Shaping a nanobody against a putative peptidoglycan binding protein

An arginine projects from a loop on the target, a putative peptidoglycan binding protein from Rhodothalassium salexigens. It offers a partner both a positive charge and a long, flat-tipped side chain to lie against. Beside it are helices bearing leucine, phenylalanine and aspartate. The binder is a nanobody of 112 residues. All structures here are computed, and the effects on binding are estimated from those models rather than measured.

Target sequence: MPRLATLSAHAKGLALCACLAFVAPSAAGFSDADGRFAVKGAGNMACSEFQETLGEKSVQFGVYAGWVAGYVTGLNQAETETYDLMGWHSVTSLLLAVDAYCSRVEDRPFHQAVGQVVALMGNDRLTAFSPSVTLGEGGEAVSVYAETVRRIKQKLKQRGFYDGAVNTEYDAATSEAIKAVQEQAQLRPTGLPDQPTLTALFLVD

Starting nanobody: EVQLVESGGGLVQAGGSLRLSCVASGIKLRPPYMAWYRQPPGNERDWVATIEFFDPFYADSVKGRFTVSRDNAKNTLYLQMNSLEPEDTATYYCWDINNRIWGQGTLVTVSS

Computed backbone of the complex, before any changes:
């Protein structure tokens, strides 16, 4: 049946446009046509091998930390409107989340666990540059984005711990509110936004 | 299922030492975030010490006297308590921050 014979000049033009649309470089995805991609280095190791490194500072621990840092950096470069996909998470905090995930599932490649954790936690990205600030001194010091300070204050206000201005300044009232959160969550009462504190503030509602 | 069991408490004279143990079961003890708390008689639980990944932190009242550590082969977290004072009298608890699990506690009594 000659379907092309029933298509007028409008239909022939439309059919040609549809064909050209299929030829367009629509394969701009980051994997192959079947959604497959190669995994490098430590991403191929088992979750259980990663977990064995958590007891000591070691070269082996550093390999997994570097792999996660590279993975997130790659996503930050590849995803639109993304400065930092994991805005308040340190690499160490991400490794903790991966360890928790690995403990809840049957053993699998490290890259799969990392991918799942990042997918679950991606709602708090930074979409624009933010400078970092260092809070506290010595071994208690914490480095966070200035934008994270603003989000901390916003969340503290929403939860009723803080009644001041929502800006990027980590003032005494903010520190006092954080200490109250830490005491409620049975964390170190430093008044500083360390990773366990940020987990309790942002992920536990 | 993770369970935490403390031991090593007892009666000790002021200036003495004790080592508390917290044995984890149901998971290998390499949790990045583990803590010791204590509850003095008739009081709330107070933070004593924390291991965050590889770094120890201490309450001001115990700095220089207490040391937190772990032994992965024995699946055990330790609290070494030196130069004990009567004010250290409390029930000591192991706390798994990530799983939010307390141990049952071990009593330390420091006599003057």
């Amino acid at each position: 049946m000659p379907r092309l014979a029933t298509l007028s000049a409008h239909a022939k033009g439309l059919a040609l446009c549809a064909c050209l649309a299929f030829v367009a470089p629509s394969a701009a995805g980051f994997s192959d046509a079947d959604g497959r991609f190669a995994v490098k280095g430590a991403g191929n190791m088992a979750c259980s091998e990663f977990q064995e490194t958590l007891g000591e500072k070691s070269v082996q621990f550093g390999v997994y930390a570097g792999w996660v840092a590279g993975y997130v950096t790659g996503l930050n470069q590849a995803e639109t409107e993304t400065y930092d996909l994991m805005g308040w998470h340190s690499v160490t905090s991400l490794l903790l989340a991966v360890d928790a995930y690995c403990s809840r599932v049957e053993d699998r490649p490290f890259h799969q666990a990392v991918g799942q954790v990042v997918a679950l936690m991606g709602n708090d990205r930074l979409t624009a540059f933010s400078p970092s600030v260092t809070l506290g001194e010595g071994g208690e010091a914490v480095s966070v984005y200035a934008e994270t300070v603003r989000r901390i204050k916003q969340k503290l206000k929403q939860r009723g711990f803080y009644d001041g201005a929502v800006n990027t300044e980590y003032d005494a009232a903010t520190s006092e509110a954080i200490k109250a959160v830490q005491e409620q969550a049975q964390l170190r009462p430093t008044g500083l936004p360390d990773q366990p504190t940020l987990t309790a503030l942002f992920l536990v509602d | 299922e993770v369970q935490l069991v403390e031991s090593g408490g007892g009666l000790v004279q002021a200036g003495g030492s004790l080592r508390l143990s917290c044995v984890a079961s149901g998971i290998k003890l390499r949790p990045p975030y583990m803590a010791w708390y204590r509850q003095p008689p008739g009081n709330e639980r107070d933070w004593v010490a924390t291991i965050e990944f590889f770094d120890p932190f201490y309450a001001d009242s115990v700095k220089g006297r207490f040391t937190v550590s772990r032994d992965n082969a024995k699946n055990t977290l330790y609290l070494q308590m030196n130069s004990l004072e009567p004010e250290d009298t409390a029930t000591y608890y192991c706390w798994d921050i990530n799983n939010r699990i307390w141990g049952q506690g071990t009593l330390v009594t420091v006599s003057s």

Residues are numbered sequentially along each chain, not by an antibody scheme. In the starting model, the arginine, target R188, forms a salt bridge with binder E52 and touches binder W47, T50 and F57. Binder Y37, W95 and W102 gather around target Q186, while binder R30 pairs with target D99. Each variant carries one substitution and is compared with the reference, the best design so far.

The first substitution is I97L, in CDR3, where the isoleucine rests against target L187. The result is a predicted gain, and the variant becomes the reference. Leucine keeps that contact, while binder Y33 now reaches L187 and hydrogen-bonds to the backbone of target R188. Y33 gives up target L96, and binder R30 leaves target Q51 and L54. Moving the side-chain branch one carbon outward may let the binder settle more closely against the arginine's loop.

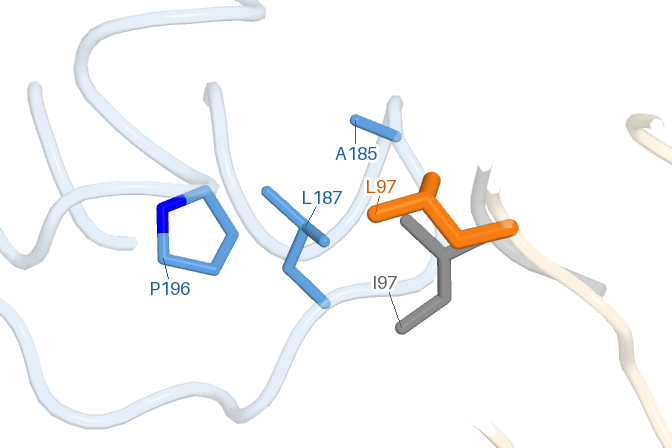
I97L near target A185, L187 and P196, with the old side chain gray, the new one orange and target residues blue. Dashes in these pictures mark polar contacts in a single prediction; a bond that most other predictions lack is treated as absent in the text.

Y33G removes the CDR1 tyrosine that lies against target L187 and P196 and bonds to the R188 backbone. A large predicted loss follows. Glycine makes no lasting contact, and binder F53 and F54 both lose touch with target L54. The ring probably fills the space between leucine and proline while its hydrogen bond fixes the binder's position.

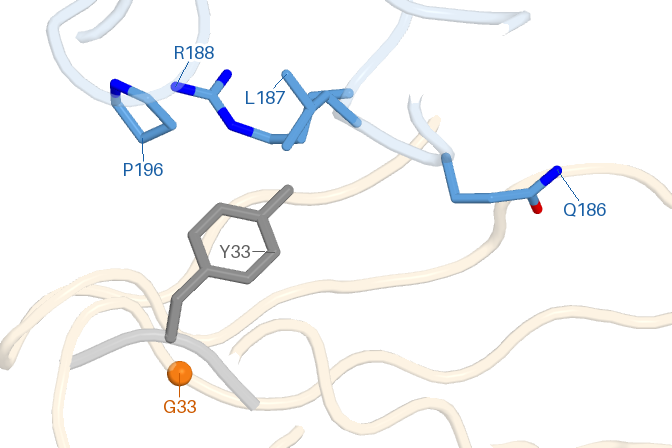
Y33G with target Q186, L187, R188 and P196.

In CDR2, F57Y adds a hydroxyl to a ring that leans on target R188. The prediction is essentially unchanged, so the reference keeps phenylalanine. Tyrosine holds the arginine contact and also touches target E140, and binder R30 returns to target Q51. The ring shared by both residues seems to be what matters.

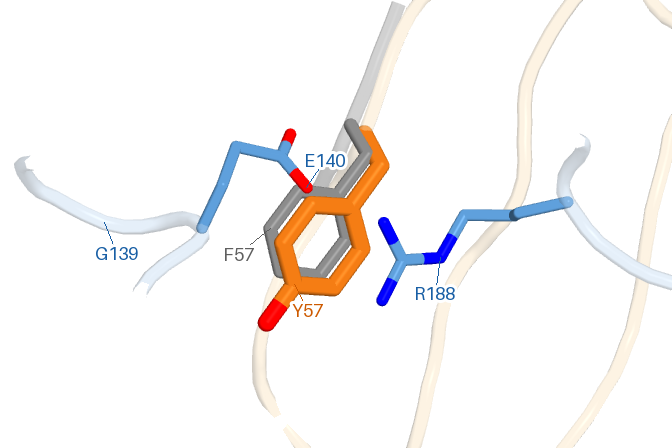
F57Y with target G139, E140 and R188.

E52S shortens a CDR2 glutamate that pairs with target R188 and touches P196, but also sits near the like charge of target D194. This brings a large predicted loss. The variant has no reliably modelled binding arrangement, so its contacts cannot be read. Presumably, relief from the repulsion does not repay the loss of both the salt bridge and the side chain's bulk.

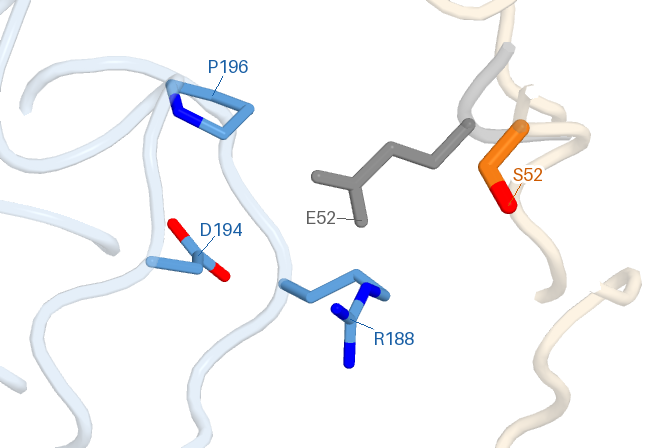
E52S, laid onto the earlier design's pose, with target R188, D194 and P196.

L97F puts an aromatic ring in place of the binder leucine that meets target L187. The model predicts a loss. Phenylalanine still touches L187, so the contacts do not explain the difference. Since leucine also outdoes isoleucine, the position appears sensitive to shape as well as hydrophobicity.

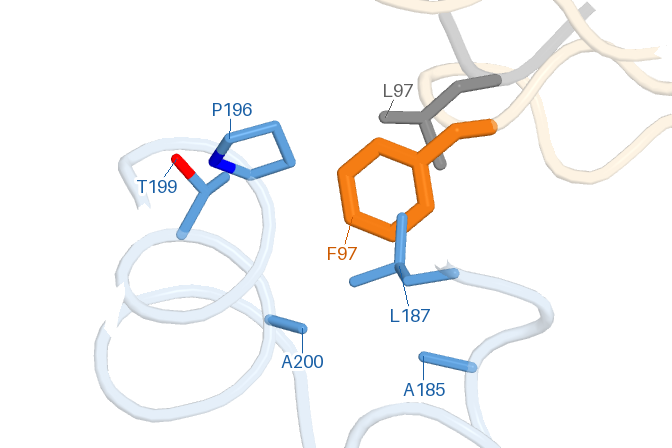
L97F with target A185, L187, P196, T199 and A200.

F57I exchanges the binder's ring on target R188 for a branched aliphatic side chain. The predicted loss is large, and the complex can no longer be modelled with confidence. An aromatic face can interact favorably with arginine's positive guanidinium group, which isoleucine cannot do in the same way.

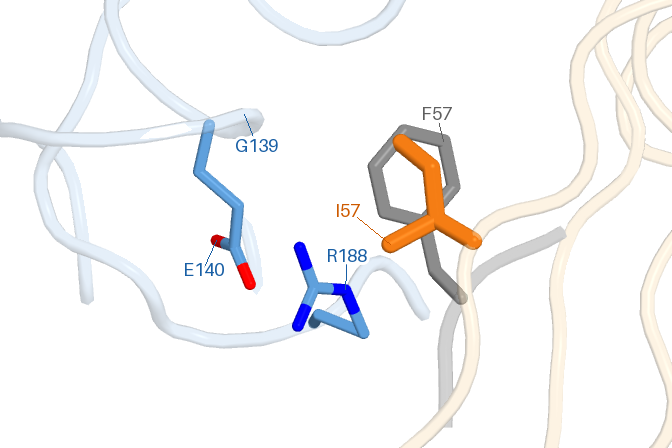
F57I with target G139, E140 and R188.

F57V replaces the same ring, again the one against target R188, with the smaller valine. It too gives a large predicted loss, with no dependable placement of the binder. Phenylalanine and tyrosine are interchangeable here while both β-branched residues fare poorly, which suggests a need for the ring's reach or flat face.

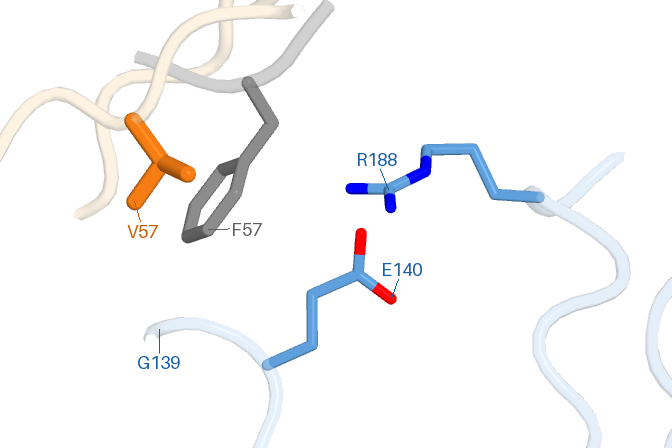
F57V with target G139, E140 and R188.

Binder F54, also in CDR2, lies along the target loop from L54 to K57 and touches target F61. F54Y gives it a hydroxyl, and the outcome is a predicted loss. Tyrosine stays on G55, E56 and K57 and bonds to the E56 backbone, but leaves target L54 and F61; binder R30 picks up L54. The new hydrogen bond apparently does not make up for the nonpolar contacts the ring surrenders.

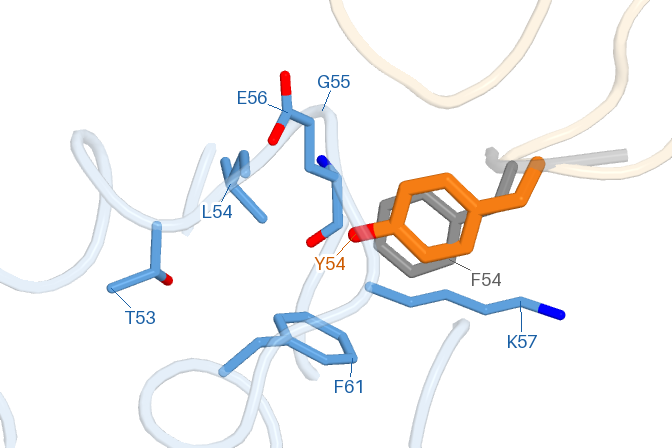
F54Y with target T53, L54, G55, E56, K57 and F61.

F54E places a negative charge at that position, where the ring's neighbors include both target E56 and K57. A loss is predicted here as well. Glutamate only grazes G55 and K57. Binder F53 shifts from target L54 toward E56 and K57, and binder Y33 trades its hold on L187 and the R188 backbone for target L96. A nearby lysine does not guarantee a salt bridge, and both substitutions suggest that this spot prefers a nonpolar side chain.

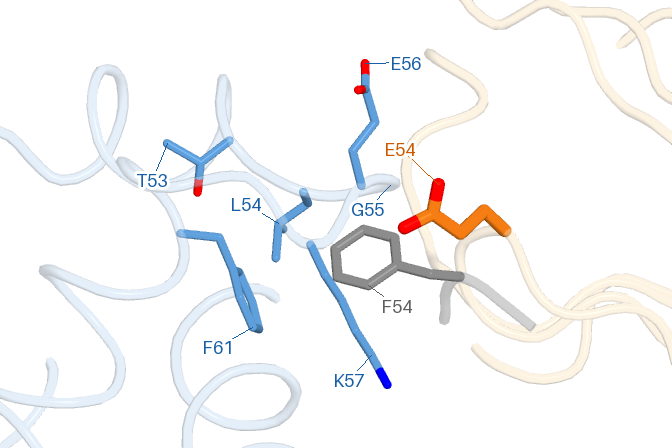
F54E with target T53, L54, G55, E56, K57 and F61.

P32Y replaces a CDR1 proline that touches target L96. It yields a predicted gain and is carried forward with L97 in the new reference. Tyrosine keeps the L96 contact and adds a hydrogen bond to target D99, although binder R30 loses a bond to target S103 and binder F54 leaves target L54. The likely advantage is that tyrosine suits both neighbors on this helix, offering a ring to the leucine and a hydroxyl to the aspartate.

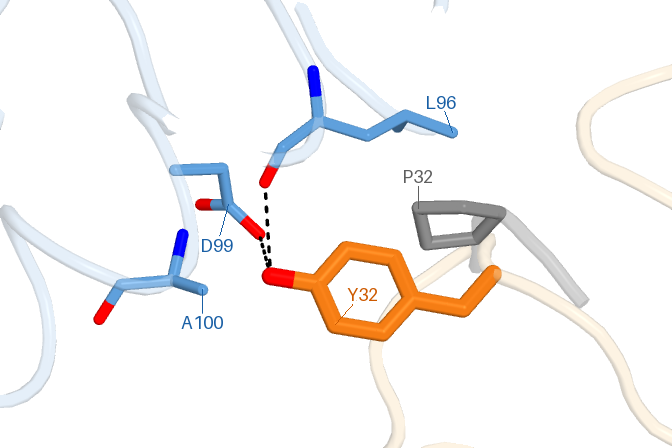
P32Y with target L96, D99 and A100.

F53L trims a CDR2 ring that sits among target L54, F61, T92 and L96. The predicted effect is about neutral, and phenylalanine stays. Leucine retains only F61, while binder R30 recovers its bond to target S103. That recovery may offset the reduced packing.

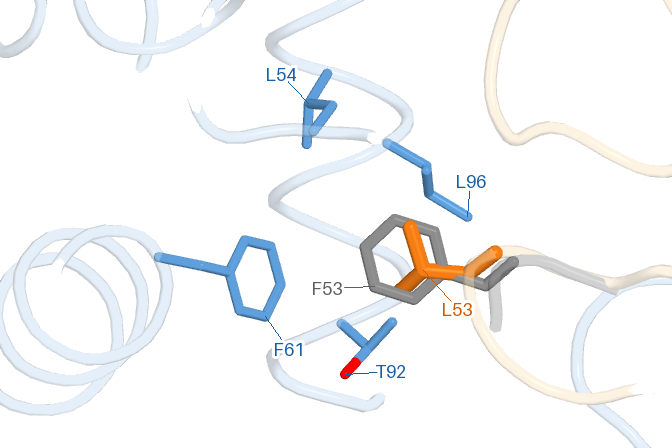
F53L with target L54, F61, T92 and L96.

E52I puts a hydrophobic residue in place of the binder glutamate, with its bridge to target R188, contact with P196 and proximity to D194. The variant shows a large predicted loss. Isoleucine touches only P196, and binder W47 parts from target P189. Like serine, it seems to give up the salt bridge without supplying anything comparable.

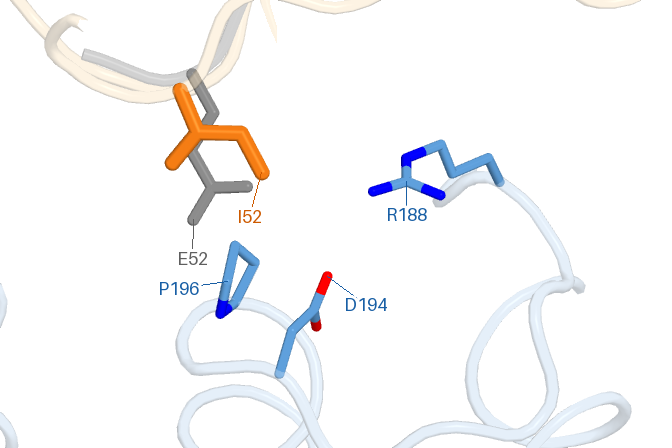
E52I with target R188, D194 and P196.

E52Y offers a larger, aromatic replacement for that glutamate between target R188, D194 and P196. The predicted gain is large, and the variant becomes the reference, keeping Y32 and L97. Tyrosine retains P196 and extends to target L96 and Q195, with neither the salt bridge nor the like-charge pairing. The bridge is therefore dispensable, probably only when the replacement is long and broad enough to span the two helices, as serine and isoleucine are not.

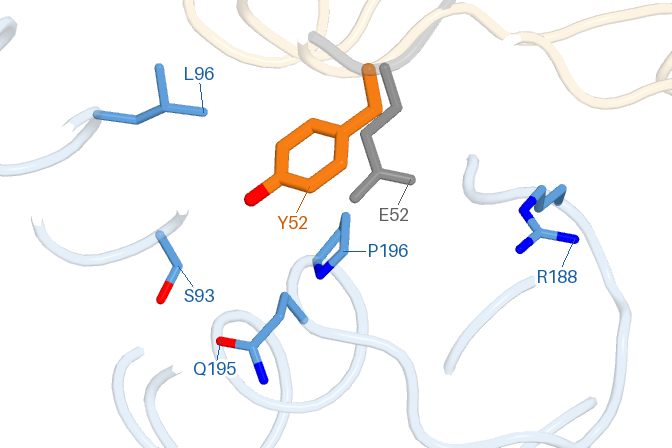
E52Y with target S93, L96, R188, Q195 and P196.

Y33W enlarges the binder ring that rests on target L187 and P196 and bonds to the R188 backbone. A large predicted loss results, and the binder's placement becomes uncertain. Tryptophan may be too wide, and it lacks tyrosine's hydroxyl. Together with glycine, it points to a closely fitted position.

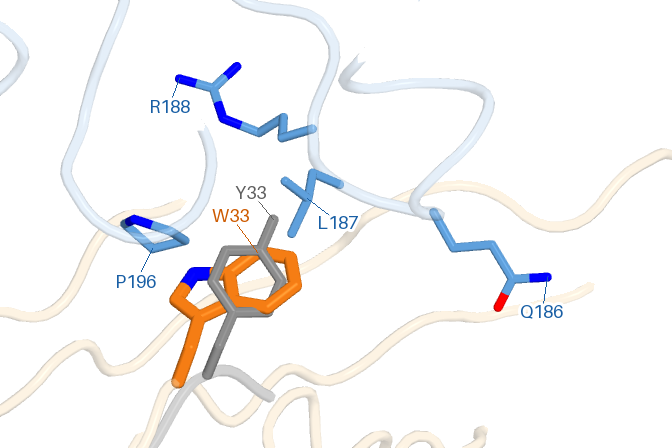
Y33W with target Q186, L187, R188 and P196.

F53L is now made beside Y52, in a reference where the phenylalanine touches target F61, T92 and L96. This time there is a predicted loss. Leucine again keeps only F61. Binder F54 moves from target G55 toward L54 and F61, and binder R30 loses its bond to the target Q51 backbone. Y52 and F53 may support each other around target L96, so a substitution that is neutral in one background can be costly in another.

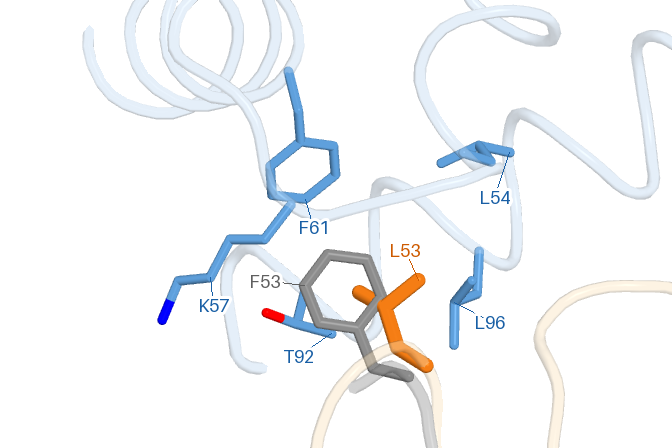
F53L in the Y52 background, with target L54, K57, F61, T92 and L96.

The best design combines P32Y, E52Y and I97L. It shows a large predicted gain over the start, and its interface is modelled with confidence.

Final nanobody: EVQLVESGGGLVQAGGSLRLSCVASGIKLRPYYMAWYRQPPGNERDWVATIYFFDPFYADSVKGRFTVSRDNAKNTLYLQMNSLEPEDTATYYCWDLNNRIWGQGTLVTVSS

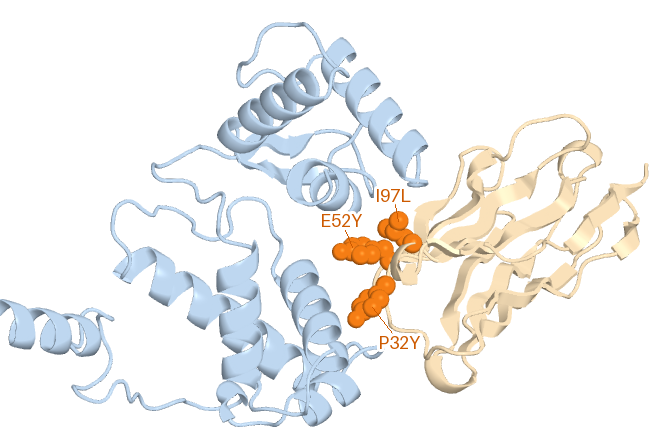
The whole final complex, with the target pale blue, the binder pale orange and the side chains that differ from the start as orange spheres.

For this target, the predictions favor aromatic side chains matched to their surroundings. The binder is best served by tyrosine at 52 across target L96, Q195 and P196, tyrosine at 33 against L187, P196 and the R188 backbone, and tyrosine at 32 beside L96 and D99. Position 57 takes phenylalanine or tyrosine against R188, positions 53 and 54 favor phenylalanine around F61 and its neighboring loop, and position 97 favors leucine against L187. Binder R30, Y37, W47, W95 and W102 complete the modelled interface, though their importance is untested. The predictions argue against glycine or tryptophan at 33, serine or isoleucine at 52, β-branched residues at 57, a hydroxyl or negative charge at 54, phenylalanine at 97, and leucine at 53 once Y52 is present.